# Side-chain replacements in a minibinder against a bacterial EIIA domain

The target is the PTS EIIA type-1 domain of the glucose-specific EIIBCA component from Corynebacterium glutamicum.

Target sequence: DPIFAAGKLGPGIAIEPTGNTVVAPADATVILVQKSGHAVALRLESGVELLIHIGLDTVQLGGEGFKVHVERKQQVKAGDPLITFDPEFIRSKNLPLITPVVVSN

Starting minibinder, 78 residues: MRLVDFRGRRYTREEAGESFLRDLRITVQPAVRDGDDFDEIHDWMELFYRVVARLGSRRQARRARRLLRRVEAYRRSQ

Co-folded model of the target and the binder:
């Protein structure tokens, strides 16, 4: 998706997901995966470090509603699944799914 | 950065910053308890500090940094 080009993001964006799976926006190395599965950080080939954080306050779900497909240090290609989440479950907990995508370096 | 959800609810920079501060507090203690690598924990805290600095207020960024210092002090005490 062109909105993930490093120069076009500025400090970052927030998106409302229309599906249930976060995919790699470009070829990247996974640098960090949150233990509760709601956030992942990538280093893109450009050198940009990117945090994708699914929803707000979703850390409190303790991993419920998230399925992680990747691990730290894994190489991924654009389009590879990173995290699948259950939007209905998360919304049932009155948590927003607005998803910050932030350049962290 | 502007946060608006599917139904048009606007989330202020302060609300976003508080959410990331809660995230930071909630994730660090269990990671330390479970014996996760301290360098990895520290990397997360620095990453989240930078994110809070971009999304939140200067006050919230200072709070994130103070939490980082507390974790560093905890490490030294172990």
């Amino acid at each position: 998706d062109p909105i993930f080009a490093a120069g076009k993001l500025g400090p970052g964006i927030a998106i409302e997901p229309t599906g249930n799976t976060v995919v790699a926006p470009a070829d990247a190395t996974v640098i960090l995966v949150q233990k509760s599965g709601h956030a992942v950080a990538l280093r893109l080939e450009s050198g940009v470090e990117l945090l994708i954080h699914i929803g707000l306050d979703t850390v409190q779900l303790g991993g419920e509603g998230f399925k992680v497909h990747v691990e730290r240090k894994q190489q991924v290609k654009a389009g590879d699944p990173l995290i699948t989440f259950d939007p209905e479950f998360i919304r049932s907990k009155n948590l927003p799914l607005i998803t910050p995508v932030v350049v962290s370096n | 950065m502007r946060l608006v959800d599917f139904r048009g609810r606007r989330y202020t920079r302060e609300e976003a910053g508080e959410s990331f501060l809660r995230d930071l507090r909630i994730t660090v203690q269990p990671a330390v308890r479970d014996g996760d690598d301290f360098d990895e924990i520290h990397d997360w805290m620095e990453l989240f500090y930078r994110v809070v600095a971009r999304l939140g207020s200067r006050r919230q960024a200072r709070r994130a940094r103070r939490l980082l210092r507390r974790v560093e002090a905890y490490r030294r005490s172990q």

The target site combines nonpolar strand residues, including Ala14, Leu32, Leu51, Pro100 and Val102, with His38, His53 and charged loop residues such as Glu16, Lys35, Asp57 and Arg72. The binder meets it with two helices and an N-terminal pair of strands. All structures and outcomes here are computer predictions of binding, not measurements. Each round modifies the best design so far, called the parent.

## Round 1: Y11L/T27D

Binder Tyr11, in the second strand, rests on target Leu56 and Pro96, while Thr27, in the first helix, grazes target Gln34 and Val59. The variant scores about level with the parent, which is retained.

The binder shifts, bringing Leu11 against target Ala14, Leu56, Ile98 and Pro100, and Asp27 finds no lasting partner. Leucine seems compatible with this nonpolar patch, but contacts lost near the binder's N-terminus may offset the new ones.

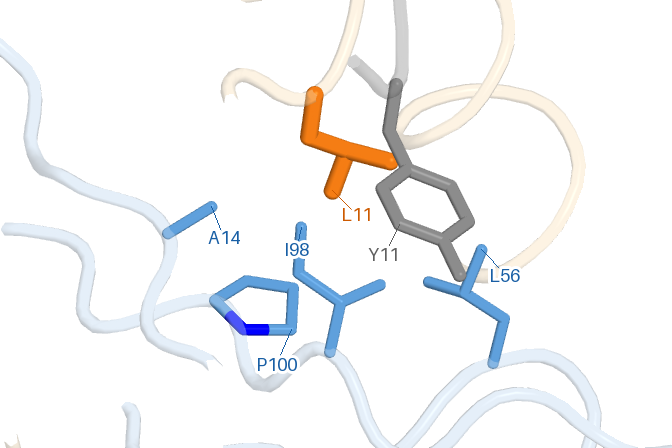
Y11L near target Ala14, Leu56, Ile98 and Pro100, with the old binder overlaid on the new pose, the old side chain gray, the new one orange and target residues blue. Here and below, any dashes link polar atoms that lie close in one sampled model; some don't hold up in repeat predictions, and the text doesn't count them.

## Round 2: M1R/L3M/D5R/V51Y

At the binder's N-terminus, Met1 covers target Gly12, Ile13 and Ala14, Leu3 also meets Ala14, and Asp5 makes little contact. Val51, in the second helix, sits against target Leu51 and Val102. The calculation disfavors this combination.

Arg1 moves to target Pro11, Met3 only brushes Ala14, and Arg5 has no steady partner. Tyr51 additionally reaches target Pro100, but neighboring binder Arg50 loses its salt bridge to target Glu49. The ring may displace the helix, although any of the replacements could contribute.

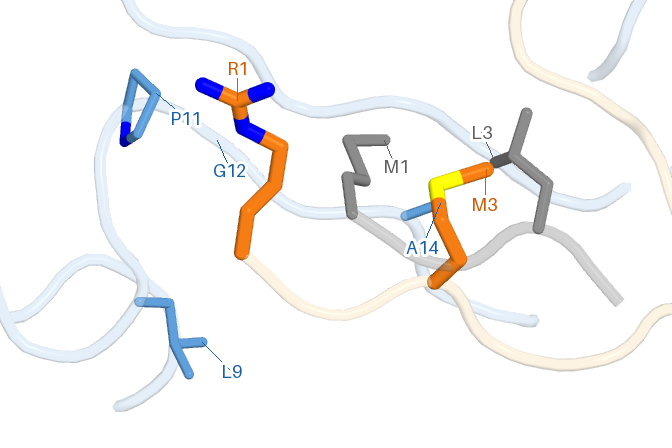
M1R/L3M near target Leu9, Pro11, Gly12 and Ala14, with the old binder overlaid on the new pose.

## Round 3: R2E/W44M

Binder Arg2, in the first strand, scarcely reaches target Ala14. Trp44, in the second helix, spreads over target Leu32, Gln34, Ala39 and Leu51. The variant scores far above the parent and takes its place.

Glu2 remains peripheral. Met44 keeps only target Leu32 and Gln34, while binder Phe48 gains Gln34, and binder Ser19 and Arg22 settle against target Asp57. A slimmer, flexible side chain may let the helices seat better, but its effect cannot be separated from the charge reversal at position 2.

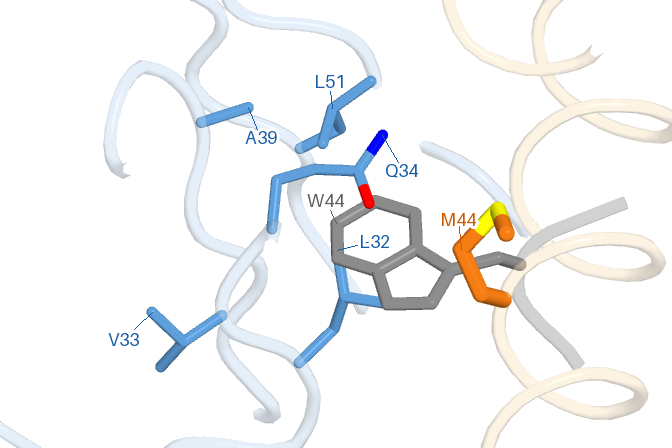
W44M beside target Leu32, Gln34, Ala39 and Leu51.

## Round 4: F6Y/S19A

Binder Phe6, in a loop, touches target Glu16 and Arg91. Ser19, in the first helix, contacts target Leu56 and Asp57 and hydrogen-bonds to the latter's backbone. The score is essentially unchanged, so the parent stays.

Tyr6 keeps target Arg91 and a backbone hydrogen bond to Glu16. Ala19, lacking a hydroxyl, retains only target Leu56. The serine's hydrogen bond appears dispensable here, unless the tyrosine compensates.

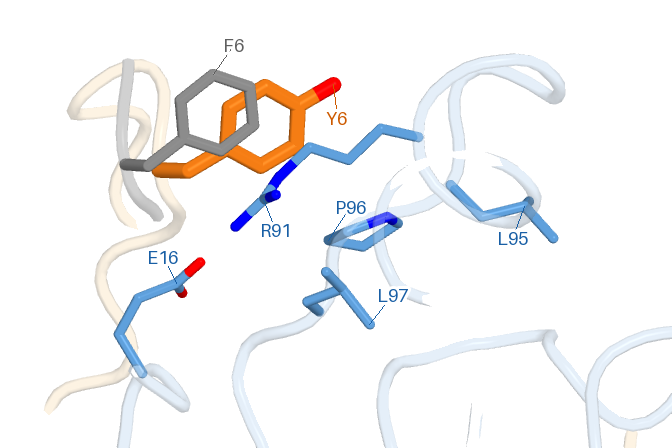
F6Y beside target Glu16, Arg91 and Pro96.

## Round 5: L47T

In the binder's second helix, Leu47 lies against target Leu51 and Ser104. The calculation has no clear preference, and the replacement is set aside.

Thr47 touches target Leu32 and Leu51. Its methyl group may preserve enough nonpolar contact to stand in for leucine.

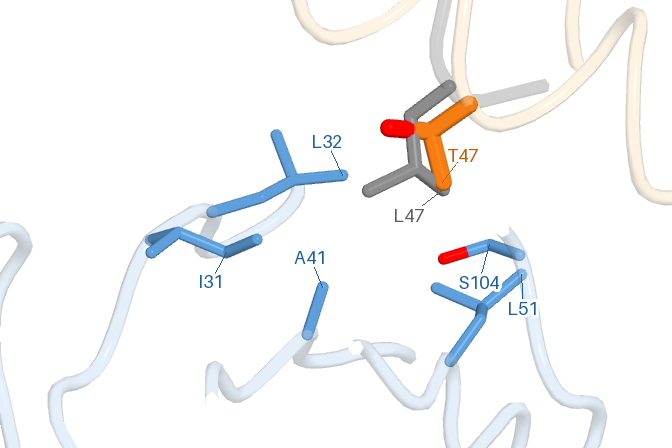
L47T beside target Leu32, Leu51 and Ser104.

## Round 6: L3F/F6Y/A16V/R54Q

Binder Leu3 meets target Ala14 and Ile98, Phe6 meets Glu16 and Arg91, and Ala16 in the first helix skims Leu56. Binder Arg54, in the second helix, lies along target Val103 and Ser104, hydrogen-bonding to the Val103 backbone. This variant is inferior by the score.

Phe3 keeps only target Ala14, Tyr6 loses the backbone hydrogen bond, and Val16 hardly engages. Gln54 preserves its hydrogen bond but loses arginine's packing. Several small losses may add up.

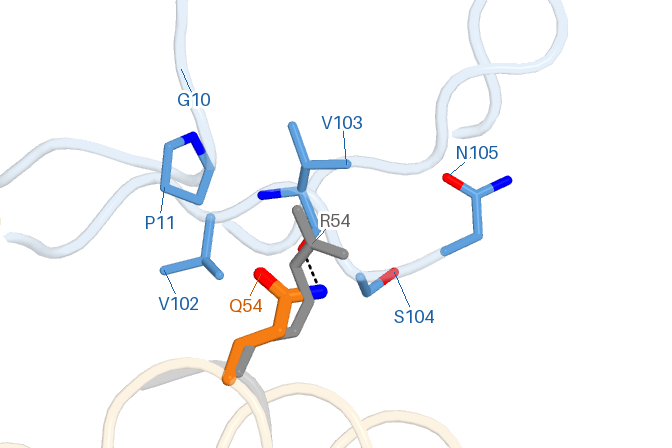
R54Q beside target Val102, Val103 and Ser104.

## Round 7: L3F/L47T

Binder Leu3 contacts target Ala14 and Ile98, and Leu47 contacts target Leu51 and Ser104. Replacing both gives a design that scores below the parent.

Phe3 adds target Leu9, but binder Met1 leaves target Ile13 and Ala14, and Thr47 touches only Leu32. Since L47T alone is neutral, the phenylalanine or the pairing is the likely cause, perhaps by rearranging the N-terminus in this background.

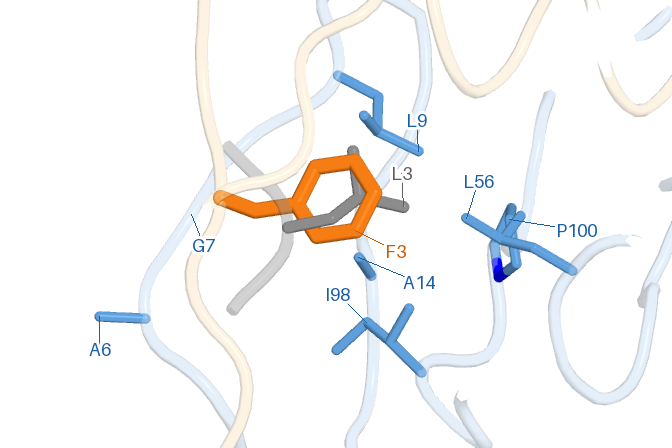
L3F beside target Leu9, Ala14 and Ile98.

## Round 8: R54Q

Binder Arg54, which runs along target Val103 and Ser104, is now replaced alone. The change is disfavored by the calculation.

Gln54 hydrogen-bonds to the backbones of target Pro11 and Val103, but its packing moves to Pro11. An added hydrogen bond is thus no guarantee of improvement. Arginine's long reach or positive charge probably suits this edge of the site better.

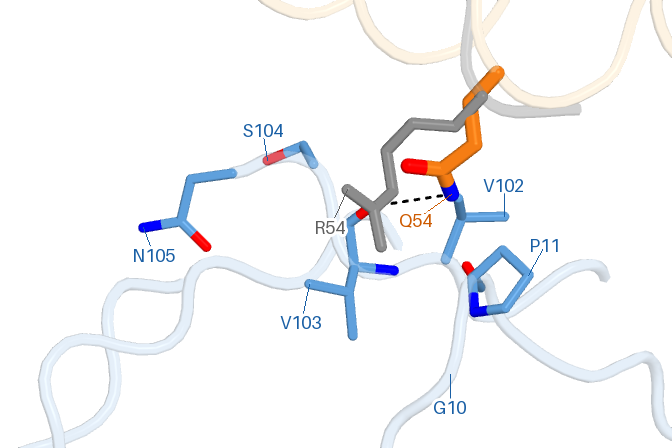
R54Q beside target Pro11, Val103 and Ser104.

## Round 9: L3Y/D36Y/R54W/L55Y

Binder Leu3 rests on target Ala14 and Ile98, and loop residue Asp36 pairs with target Lys35. Arg54 holds target Val103 and Ser104, while adjacent Leu55 grazes Val102. With aromatic rings at all these positions, the design scores far below the parent.

Tyr3 adds target Leu56, and Tyr55 hydrogen-bonds to the target backbone at Pro11 and Val103. However, Tyr36 cannot form the salt bridge, and Trp54 touches only target Pro11. Losing the interactions of both charged residues plausibly outweighs the gains.

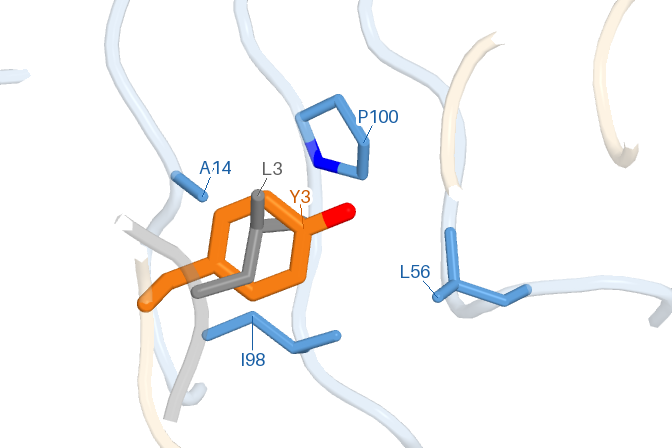
L3Y beside target Ala14, Leu56, Ile98 and Pro100.

## Round 10: M1V/L55W

Binder Met1 lies on target Ile13 and Ala14, and Leu55 has only glancing contact with target Val102. The result is roughly a tie, leaving the parent in place.

Val1 keeps target Ala14, while Trp55 spans target Gly12, Ile13, Ala14, Pro100 and Val102. Binder Leu3 loses its former partners, so the tryptophan may largely take over surface that was already covered.

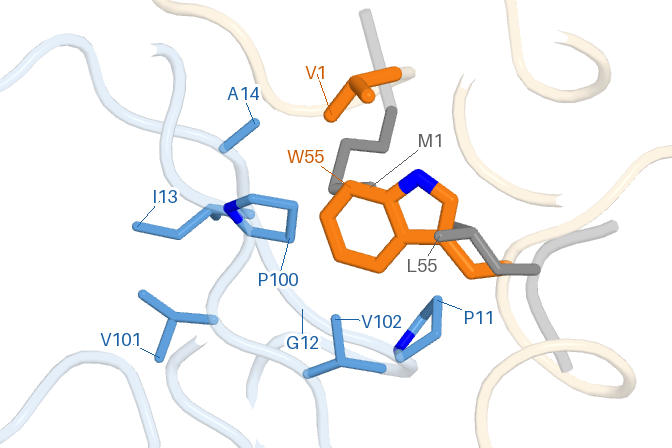
M1V/L55W beside target Gly12, Ile13, Ala14, Pro100 and Val102.

## Round 11: F6Y/S19A/M44W/R54Q

Binder Met44, on target Leu32 and Gln34, reverts to tryptophan. Also replaced are Phe6, by target Glu16 and Arg91; Ser19, by target Leu56 and Asp57; and Arg54, by target Val103 and Ser104. By the score, the variant is inferior.

Trp44 keeps methionine's partners, Tyr6 and Ala19 lose hydrogen bonds, and Gln54 again leans toward target Pro11. R54Q could suffice to explain the decline, so this round does not settle the preference at position 44.

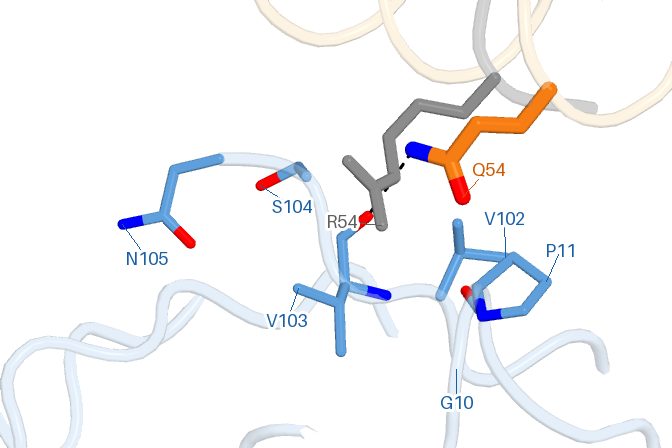
R54Q near target Pro11, Val102, Val103 and Ser104.

## Round 12: L3F/F6D/L47T/F48Y

Binder Phe48, in the second helix, contacts target Leu32, Gln34, Leu51 and His53, beside Leu47 on target Leu51 and Ser104. Leu3 touches target Ala14 and Ile98, and Phe6 touches target Glu16 and Arg91. The calculation favors the variant, which becomes the parent.

Tyr48 hydrogen-bonds to target Gln34, and Asp6 forms a salt bridge with target Arg91 despite the nearby negative charge of Glu16. Phe3 meets target Ala14, Leu56 and Pro100, and Thr47 meets target Leu32 and Leu51. Because L3F/L47T alone is disfavored, F6D, F48Y or both probably supply the gain, perhaps through these polar contacts.

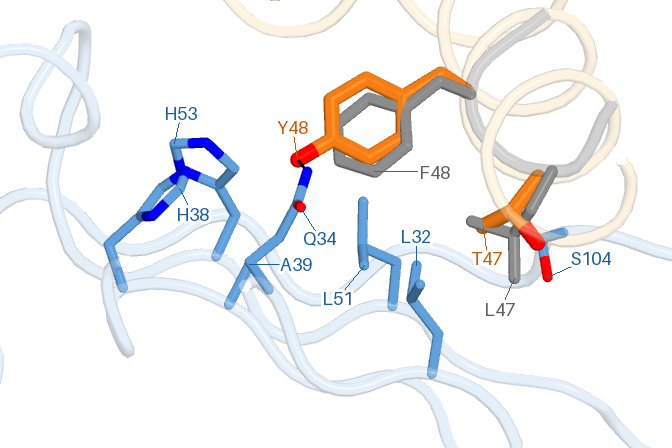
L47T/F48Y beside target Leu32, Gln34, Leu51 and His53.

## Round 13: F20L

In the binder's first helix, Phe20 presses on target Leu51, His53 and Pro100. The leucine variant scores slightly above the parent and is carried forward.

Leu20 touches only target His53, while binder Ser19 regains packing against target Leu56 and Asp57, and Tyr48 reaches target Leu32. Less bulk may help the surrounding residues settle, though so small a difference warrants caution.

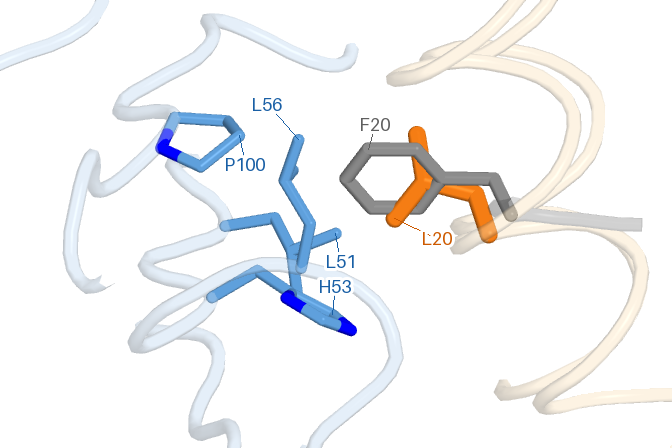
F20L beside target Leu51, His53, Leu56 and Pro100.

## Round 14: Y11L/S19A/T27H/R54Q

Binder Tyr11 covers target Leu56, Pro96 and Ile98, and Ser19 bonds to the target Asp57 backbone. Thr27 skims target Gln34 and Val59, while Arg54 lies on target Val102 and Val103. This set is strongly disfavored by the calculation.

His27 gains hydrogen bonds to target Gln34 and Ser36, but Leu11 keeps only target Leu56, Ala19 nearly disengages, and Gln54 retains just its backbone bond. R54Q probably contributes, and side-chain trimming tolerated in earlier variants may be costly in combination.

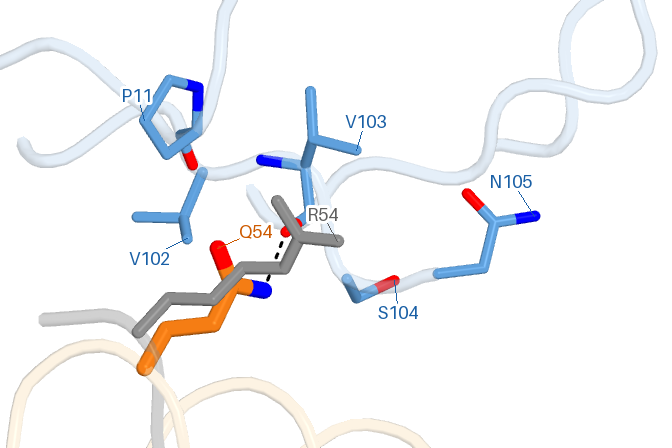
R54Q alongside target Pro11, Val102 and Val103.

## The design carrying R2E/L3F/F6D/F20L/W44M/L47T/F48Y

The round 13 variant is the best overall. It scores far above the start, and its interface is predicted with confidence.

Final sequence: MEFVDDRGRRYTREEAGESLLRDLRITVQPAVRDGDDFDEIHDMMETYYRVVARLGSRRQARRARRLLRRVEAYRRSQ

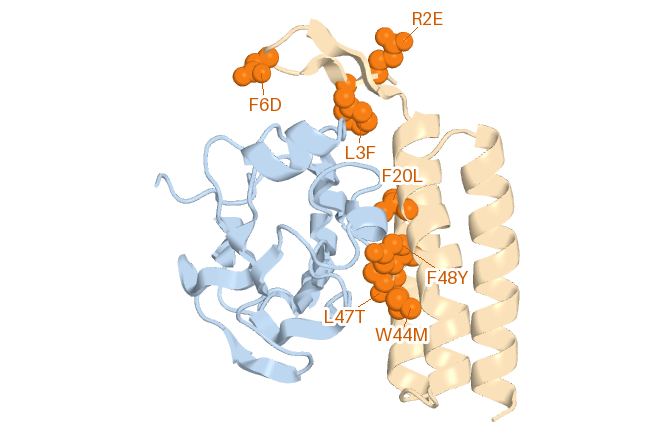
The final complex, with the target pale blue, the binder pale orange and side chains that differ from the start as orange spheres.

## What the predictions favor

The modelled interface rests on nonpolar contact. Binder Phe3 and Tyr11 cover the target patch around Ala14, Leu56 and Ile98, while Val51 and Leu55 cover the area around target Val102. Leucine is slightly preferred to phenylalanine at binder position 20, facing target His53. Flexible Met44 on target Leu32 and hydrogen-bonding Tyr48 at target Gln34 both belong to favored combinations, though neither is tested alone.

Polar contacts complete the interface. Binder Asp23 hydrogen-bonds to target His38 and His53, Arg22 pairs with target Asp57, and Asp36, Asp37 and Asp43 meet target Lys35 and Arg72. Their importance is inferred mainly from the structure. The salt bridge from binder Asp6 does not persist in the final model, so its value is uncertain.

The clearest preference is for arginine at binder position 54, against target Val103: every variant that replaces it scores below its parent. The predictions favor keeping that residue and the complementary charges, and avoiding added aromatic bulk or new hydrogen bonds that come at their expense.